# A nanobody interface with a Streptomyces sigma factor

A phenylalanine near the target's C-terminus offered a broad aromatic surface, within a helical site of hydrophobic and charged residues. The target was a sigma-70 family RNA polymerase sigma factor from Streptomyces, possibly a single domain, and the binder was a nanobody. All structures and outcomes were computed, and none came from an assay.

Target sequence: MRRARISDIRIGFEAFCEANREPYVRYAEKWIDDLAEARRCVEAVFDALEPRWVSVLGTQSPAARVWKDLRAEAAHRTPDVGSPAGKFHAVLRDDQADIVLLHHDLRLPLERAARLMGLDRPIAQALLRGAERDLSERFEA

Starting nanobody: EVQLVESGGGVVQPGGSLRLSCVASRITSIIFVMAWYRQTPGNQRDWLATIQITGSSNYADSVKGRFTVSRDNAKNTVYLQMNSLRPEDTALYYCRDLVLDYWGQGTLVTVSS

This is the structural model for those sequences.
């Protein structure tokens, strides 16, 4: 039984990585204007996650924990000049900037963006509306 | 890297209309908050209108009621409909992405009396 559960945990980790790799790379590209470096960013996140996977599975939202790690790693790898993601994060809270980038820029359905960020859909919708309001107020004449 | 391209400028008589377009030349970045400006020789660029990703817009008093900004997010394009044009509307018209701080190259509008 214990050996079967360890195998299931490993399979679950690999499935998580495969399901999220492509959208994570697309997001990282908004920080890092280099596809190869964006891919290395995502693989670094997965490499650091692997030994912590069991601990992360014990949290209320594993996707949300990994999402924060992805954002931090992408920001760390970004050159000094403002990337599109960096500029949105300068004018919005980090989670607001992320939902705007995922939904509006990458054109993901809100449900899909919410799942990537580890958010319930109502919270994601409130976040998106708040971001749109804050952008409107900041750039109002 | 995003570049904004204005088009639709030209010569028009007073009272006439023109529709300007501003499109991002790279489709990987959407215009979130965009503004139109204009500039006459020897002067600073004057703000005319702003449009949000939601479609919400606001206008400078000098053009309110005559100019309308709109957007087509599917085409990543913003428009400026200019009606009841006057000779003093003669200028080089620019779009600017306010979040990313990019400017277009401008399109010339001439309203000859």
């Amino acid at each position: 039984m214990r050996r079967a559960r360890i195998s299931d945990i490993r399979i679950g980790f690999e499935a998580f990585c495969e399901a999220n790799r492509e959208p994570y790379v697309r997001y990282a590209e908004k920080w890092i204007d280099d596809l190869a470096e964006a891919r290395r960013c995502v693989e670094a996140v997965f490499d650091a996650l692997e030994p912590r996977w069991v601990s992360v599975l014990g949290t209320q939202s594993p996707a949300a924990r990994v999402w924060k790690d992805l954002r931090a790693e992408a920001a760390h790898r970004t050159p000094d000049v403002g990337s599109p993601a960096g500029k949105f994060h300068a004018v919005l809270r980090d989670d607001q900037a992320d939902i705007v980038l995922l939904h509006h820029d990458l054109r993901l359905p809100l449900e899909r963006a919410a799942r990537l960020m580890g958010l319930d859909r109502p919270i994601a919708q409130a976040l998106l509306r708040g971001a749109e309001r804050d952008l409107s107020e900041r750039f109002e004449a | 890297e995003v570049q904004l391209v204005e088009s639709g400028g030209g010569v028009v008589q007073p009272g006439g209309s023109l529709r300007l377009s501003c499109v991002a030349s790279r489709i990987t970045s959407i215009i979130f908050v965009m503004a139109w400006y204009r500039q006459t020789p020897g002067n600073q660029r004057d703000w005319l209108a702003t449009i949000q990703i939601t479609g919400s817009s606001n206008y400078a008093d000098s053009v309110k009621g005559r100019f309308t900004v709109s957007r087509d997010n599917a085409k990543n394009t913003v428009y400026l409909q200019m009606n009841s044009l006057r000779p003093e509307d003669t200028a080089l018209y620019y779009c600017r992405d306010l979040v990313l701080d990019y400017w277009g190259q401008g399109t010339l509008v001439t309203v000859s009396s």

Each variant was built on and compared with the working design, the best up to that point. Mutations were always in the binder, and numbering was sequential along each chain.

## CDR1, CDR2 and neighboring positions

Binder Ile30, which lay against target Asp105 and made a backbone hydrogen bond to it, was mutated to Phe. The mutation was predicted to be tolerated, without benefit. The ring reached target His104 and Asp105, but losing the hydrogen bond may have offset the added packing.

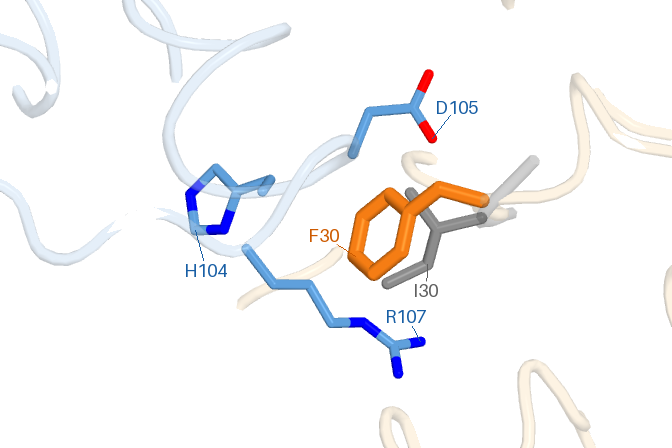
Ile30 to Phe beside target His104, Asp105 and Arg107, with the old side chain gray, the new one orange and target residues blue. Each close-up shows one of several predicted models, with close polar atoms joined by dashes; the text follows the consensus of the predictions, so the two can differ.

In CDR2, Gln52 to Phe was paired with Ser56 to Arg. Gln52 had touched target Ser136, while Ser56 had no stable partner. The ranking was essentially unchanged, although Phe52 met target Ser136 and Phe139 and Arg56 formed a salt bridge with target Glu140. The contacts did not explain the lack of gain.

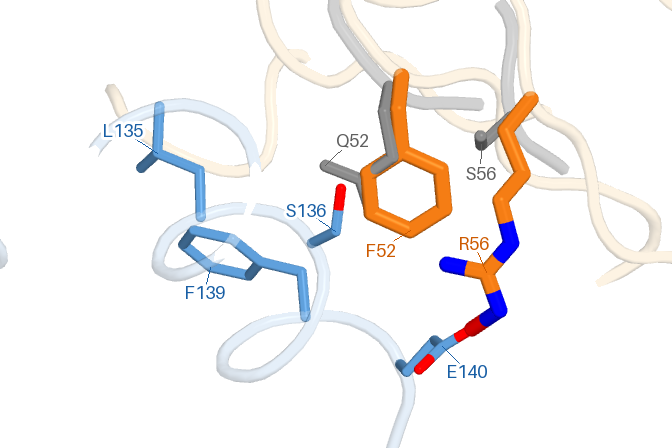
Gln52 to Phe and Ser56 to Arg near target Leu135, Ser136, Phe139 and Glu140.

That pair was then combined with Phe32 to Tyr, at a position lying against target Phe88, Val100, His104 and Leu135. This variant ranked about level with the working design. Tyr32 kept those partners, consistent with its similar ring, while Phe52 touched only target Ser136 and Arg56 merely grazed it.

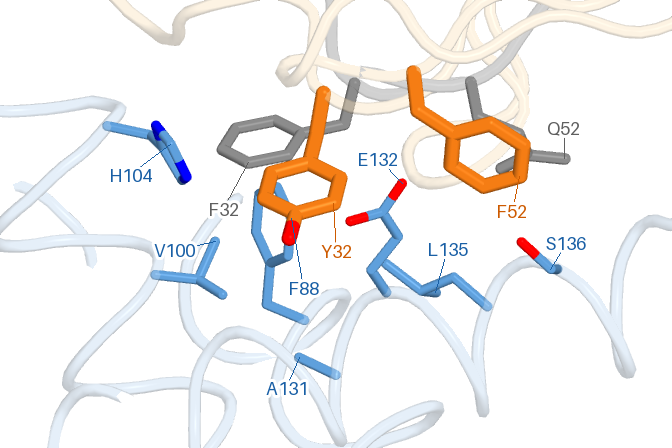
Phe32 to Tyr and Gln52 to Phe near target Phe88, Val100, His104, Leu135 and Ser136.

Ser29 to Asn accompanied Val99 to Ser in CDR3. Ser29 had brushed target Lys30 and Asp105, and Val99 had rested on target Phe88 and Phe139. The variant underperformed in silico and could not be placed reliably. A polar serine probably suited those rings poorly, though neither mutation was tested alone.

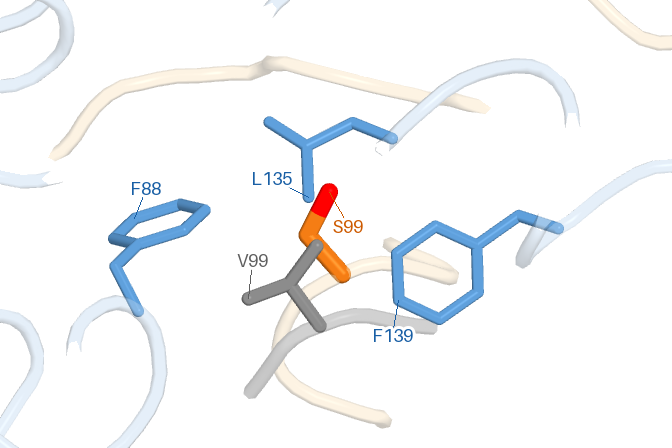
Val99 to Ser near target Phe88, Leu135 and Phe139.

Phe32 to Tyr, in the hydrophobic patch around target Phe88, was next joined by Asn58 to Asp, where the amide had grazed target Glu140. The pair ranked lower, with no dependable binding geometry. Since Tyr32 had been tolerated earlier, repulsion between Asp58 and the glutamate was a plausible cause.

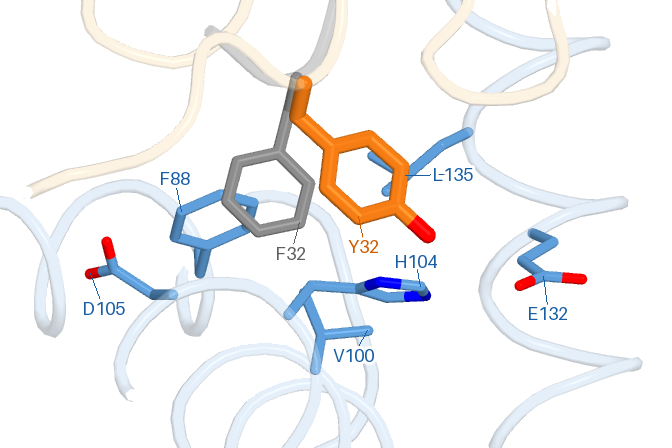
Phe32 to Tyr among target Phe88, Val100, His104 and Leu135.

Thr50 to Gln and Tyr102 to Gly replaced residues in marginal contact with target Phe139 and Lys87, respectively. The combination was computed to be neutral. Gln50 hydrogen-bonded to the Phe139 backbone, Gly102 had no lasting contact, and binder Ile53 gained target Glu132. Neither original side chain seemed essential in this arrangement.

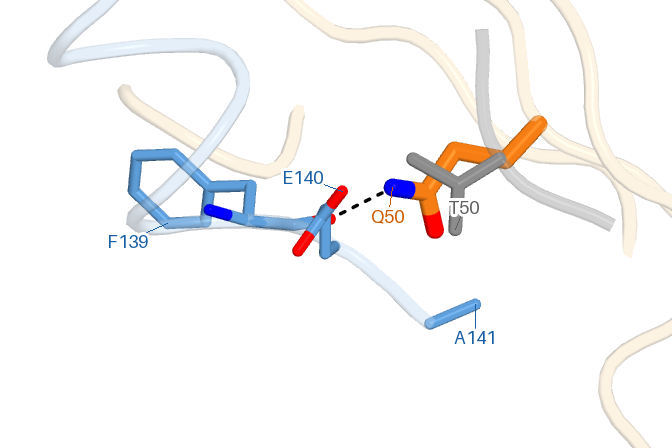
Thr50 to Gln near target Phe139, Glu140 and Ala141.

## CDR3 and the surface around target Phe139

Leu98 to Gly was made with Leu100 to Asn. Leu98 had leaned on target Phe139, while Leu100 had contacted target Pro84 and Lys87, with a backbone hydrogen bond to the lysine. The variant was predicted to bind far more tightly and became the working design.

Asn100 lay against target Lys87 and hydrogen-bonded to it, Gly98 only skimmed target Phe139, and the nanobody shifted. Binder Phe32 gained target Ala131 and Glu132, and binder Val33 gained target Leu135. The binder lost Ile30's backbone bond, Trp47's contact with target Ala141 and Gln52's packing against target Ser136. A less bulky CDR3 may have let the whole surface settle better, but neither mutation could be credited separately.

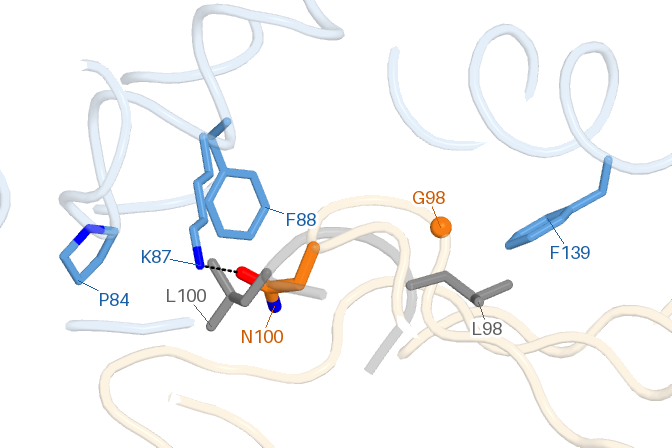
Leu100 to Asn and Leu98 to Gly near target Pro84, Lys87, Phe88 and Phe139.

Thr50, now resting against target Phe139, was mutated to Gln alone. The mutation was computed to be unfavorable. Gln50 bonded to the backbone of target Ser136 instead. Hydrogen bonds appeared elsewhere, but binder Ile30, Phe32 and Val33 lost target His104, Ala131 and Leu135, respectively. The polar gains apparently did not repay the lost packing.

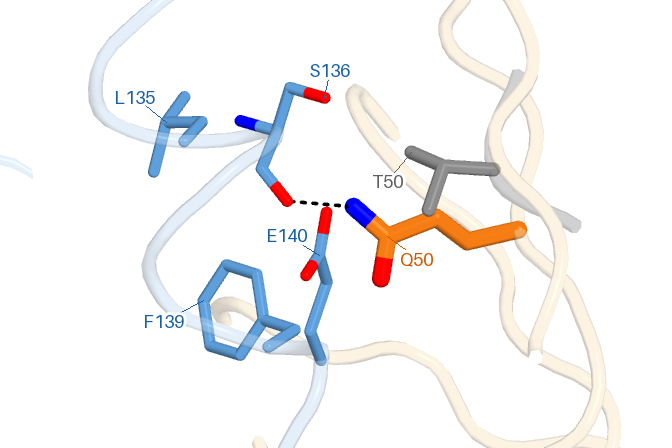
Thr50 to Gln near target Leu135, Ser136, Phe139 and Glu140.

The next variant carried Asn58 to Arg, Asp97 to Met and Val99 to Met. On the target, Asn58 had hydrogen-bonded to Glu140, Asp97 had brushed Phe139, and Val99 had nestled against Lys87, Phe88 and Val91. It ranked far lower and yielded no trustworthy complex. The longer side chains may have crowded the interface.

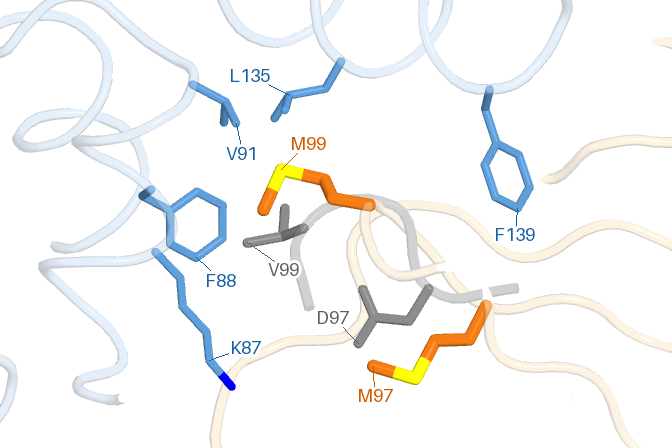
Val99 to Met and Asp97 to Met near target Lys87, Phe88, Val91, Leu135 and Phe139.

## CDR2 along the target's C-terminal helix

Ser56, just within reach of target Glu132, was mutated to Arg. This variant outperformed the working design in silico and replaced it. Arg56 formed a salt bridge with Glu132 and lay against target Arg129, so the attraction presumably outweighed the nearby like charge. Before the nanobody shifted, Arg56 had not engaged this glutamate.

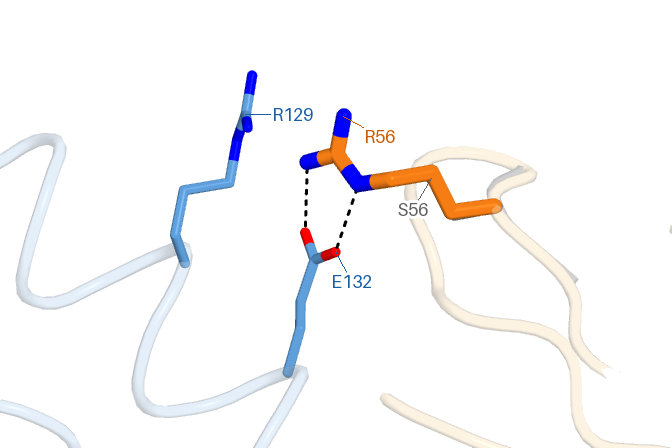
Ser56 to Arg beside target Arg129 and Glu132.

Ser29 to Tyr, Thr50 to Val and Val99 to Ala came together. Ser29 had touched target Pro84 and hydrogen-bonded to target Asp105, Thr50 had met target Phe139, and Val99 had met target Lys87, Phe88 and Val91. The set was predicted to be severely damaging, and its placement was uncertain. A lost hydrogen bond, added bulk at 29 or reduced packing at 99 could each have contributed.

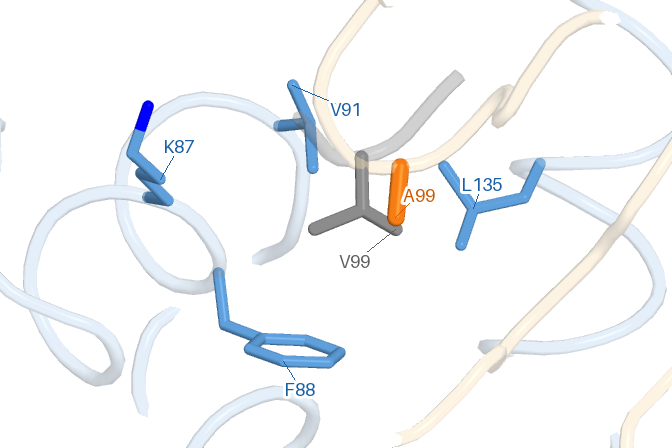
Val99 to Ala, overlaid on the earlier design's pose, near target Lys87, Phe88, Val91 and Leu135.

Thr50, still against target Phe139, was mutated to Gly. The variant was predicted to bind far more weakly and had no reliable orientation. Together with the glutamine result, this suggested that the shifted interface needed a compact side chain against the ring, although glycine might also have loosened the binder's strand.

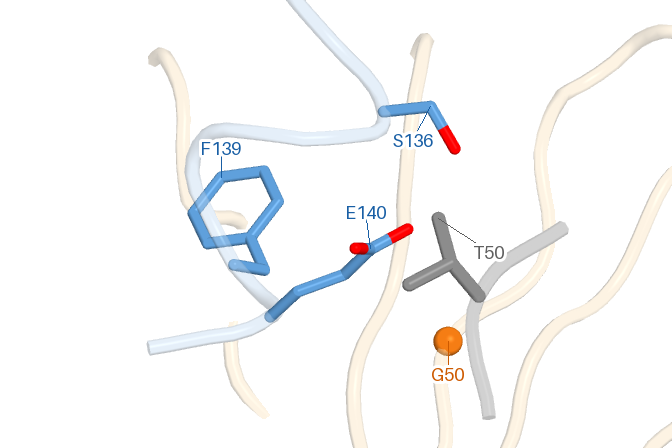
Thr50 to Gly near target Ser136, Phe139 and Glu140.

## The patch around target Phe88 and His104

Ile30 to Phe was combined with Ile53 to Leu and Asn100 to Leu. On the target, Ile30 had contacted Phe88, His104 and Asp105, Ile53 had touched His104, and Asn100 had touched Lys87. The variant greatly underperformed in silico, leaving no credible complex to inspect. Altered packing around the histidine or the restored CDR3 leucine may have conflicted with the shifted arrangement.

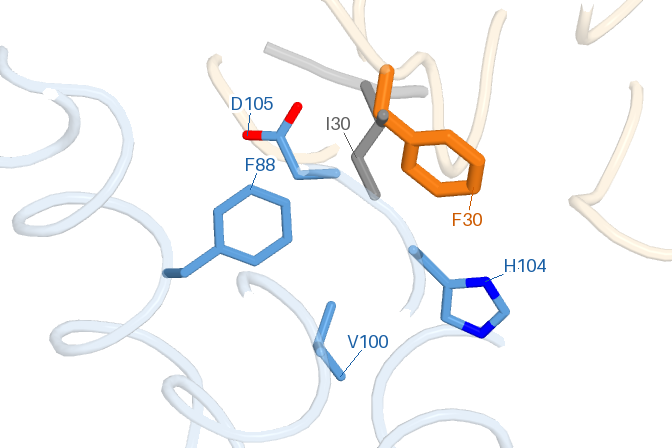
Ile30 to Phe near target Phe88, Val100, His104 and Asp105.

Ile30 to Phe was also made with Asn58 to Lys and Val99 to Ile. Ile30 had the same partners, Asn58 had bonded to target Glu140, and Val99 had adjoined target Lys87, Phe88 and Val91. This combination ranked lower. Phe30 lost target His104, Lys58 formed a salt bridge with Glu140, and Ile99 exchanged target Val91 for Leu135. Binder Ser29 left target Pro84, and binder Gln52 and Thr54 lost hydrogen bonds to target Ser136 and Glu132, respectively. These losses probably outweighed the new ion pair.

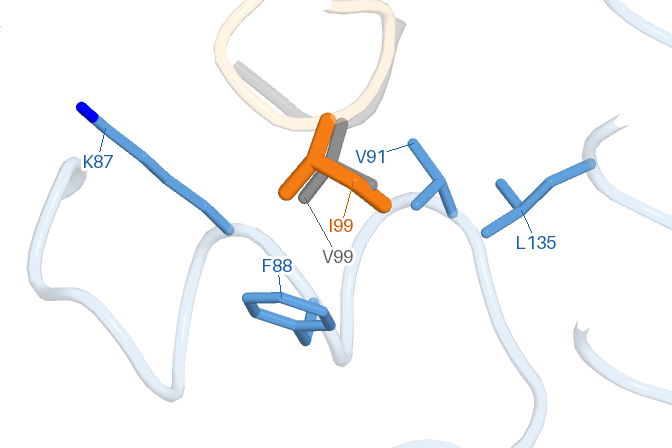
Val99 to Ile near target Lys87, Phe88, Val91 and Leu135.

Phe32 to Trp was paired with Arg56 to Lys. Phe32 had been surrounded by target Phe88, Val100, His104, Ala131, Glu132 and Leu135, and Arg56 had engaged target Glu132 and Arg129. The pair was computed to be strongly unfavorable, and no binding mode could be assigned with confidence. The indole may have been too large, or lysine a poorer partner for the glutamate.

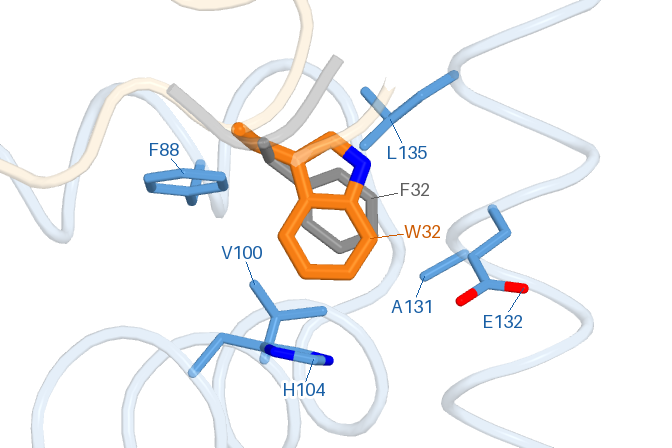
Phe32 to Trp among target Phe88, Val100, His104, Ala131, Glu132 and Leu135.

Phe32 to Tyr, in that same pocket, was combined with Gln52 to Phe and Val99 to Ile. Gln52 had hydrogen-bonded to target Ser136 and the Glu132 backbone, and Val99 had contacted target Lys87, Phe88 and Val91. The variant ranked far higher and became the working design.

Tyr32 retained target Phe88, Val100, His104 and Leu135, Phe52 covered target Glu132 and Leu135, and Ile99 met target Lys87, Phe88 and Leu135. Binder Asn58 gained a hydrogen bond to target Ser136, while binder Val33 left Leu135 and Arg56 moved clear of target Arg129. Larger hydrophobic groups around the leucine and less charge repulsion could have explained the gain. Each mutation had appeared in variants that brought no improvement, so the benefit probably depended on their combination and context.

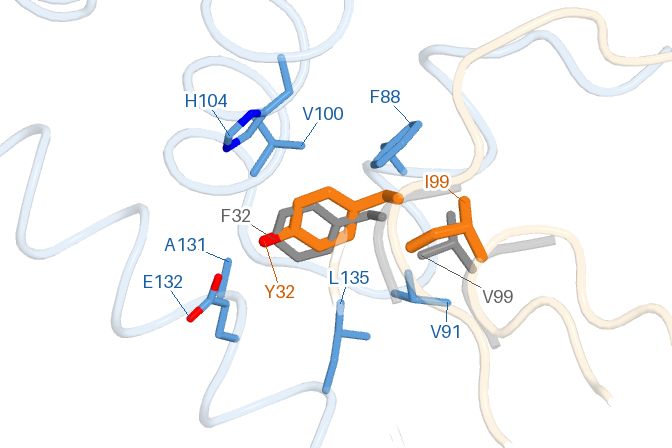
Phe32 to Tyr and Val99 to Ile near target Phe88, Val91, Val100, His104 and Leu135.

## The interface as a whole

This last variant was the best overall and ranked far higher than the start, with a confidently predicted interface. It carried Phe32 to Tyr, Gln52 to Phe, Ser56 to Arg, Leu98 to Gly, Val99 to Ile and Leu100 to Asn.

Final nanobody: EVQLVESGGGVVQPGGSLRLSCVASRITSIIYVMAWYRQTPGNQRDWLATIFITGRSNYADSVKGRFTVSRDNAKNTVYLQMNSLRPEDTALYYCRDGINDYWGQGTLVTVSS

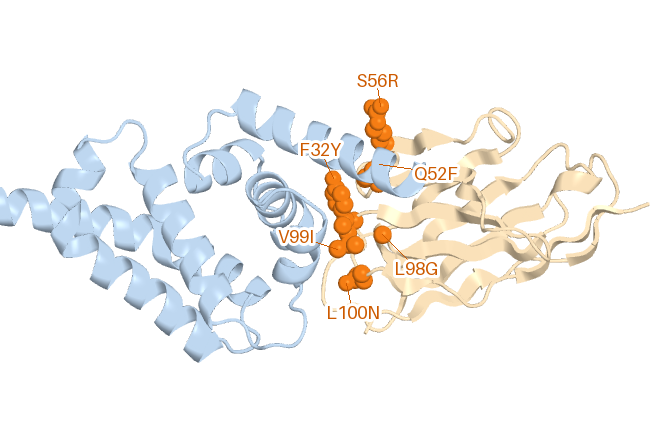
The final complex, with the target pale blue, the binder pale orange and side chains that differ from the start as orange spheres.

The predictions favored a hydrophobic center over target Phe88, His104 and Leu135, supplied by binder Ile30 and the combination of Tyr32, Phe52 and Ile99. They favored compact Thr50 against target Phe139, which binder Val33, Ala35, Trp47 and Arg96 also surrounded, and Gly98 paired with polar Asn100 beside target Lys87. At the rim, the preferred design set binder Arg56 and Thr54 against target Glu132, Asn58 against target Ser136 and Glu140, and Ser29 against target Asp105.

Once the nanobody had shifted, the predictions disfavored both Gly and Gln at binder position 50. On the weaker evidence of combined mutations, they also argued against Phe at 30, Trp at 32, charged residues at 58, and Ser, Ala or Met at 99. New hydrogen bonds or salt bridges were not enough by themselves, and the predictions favored them where the surrounding packing also fitted.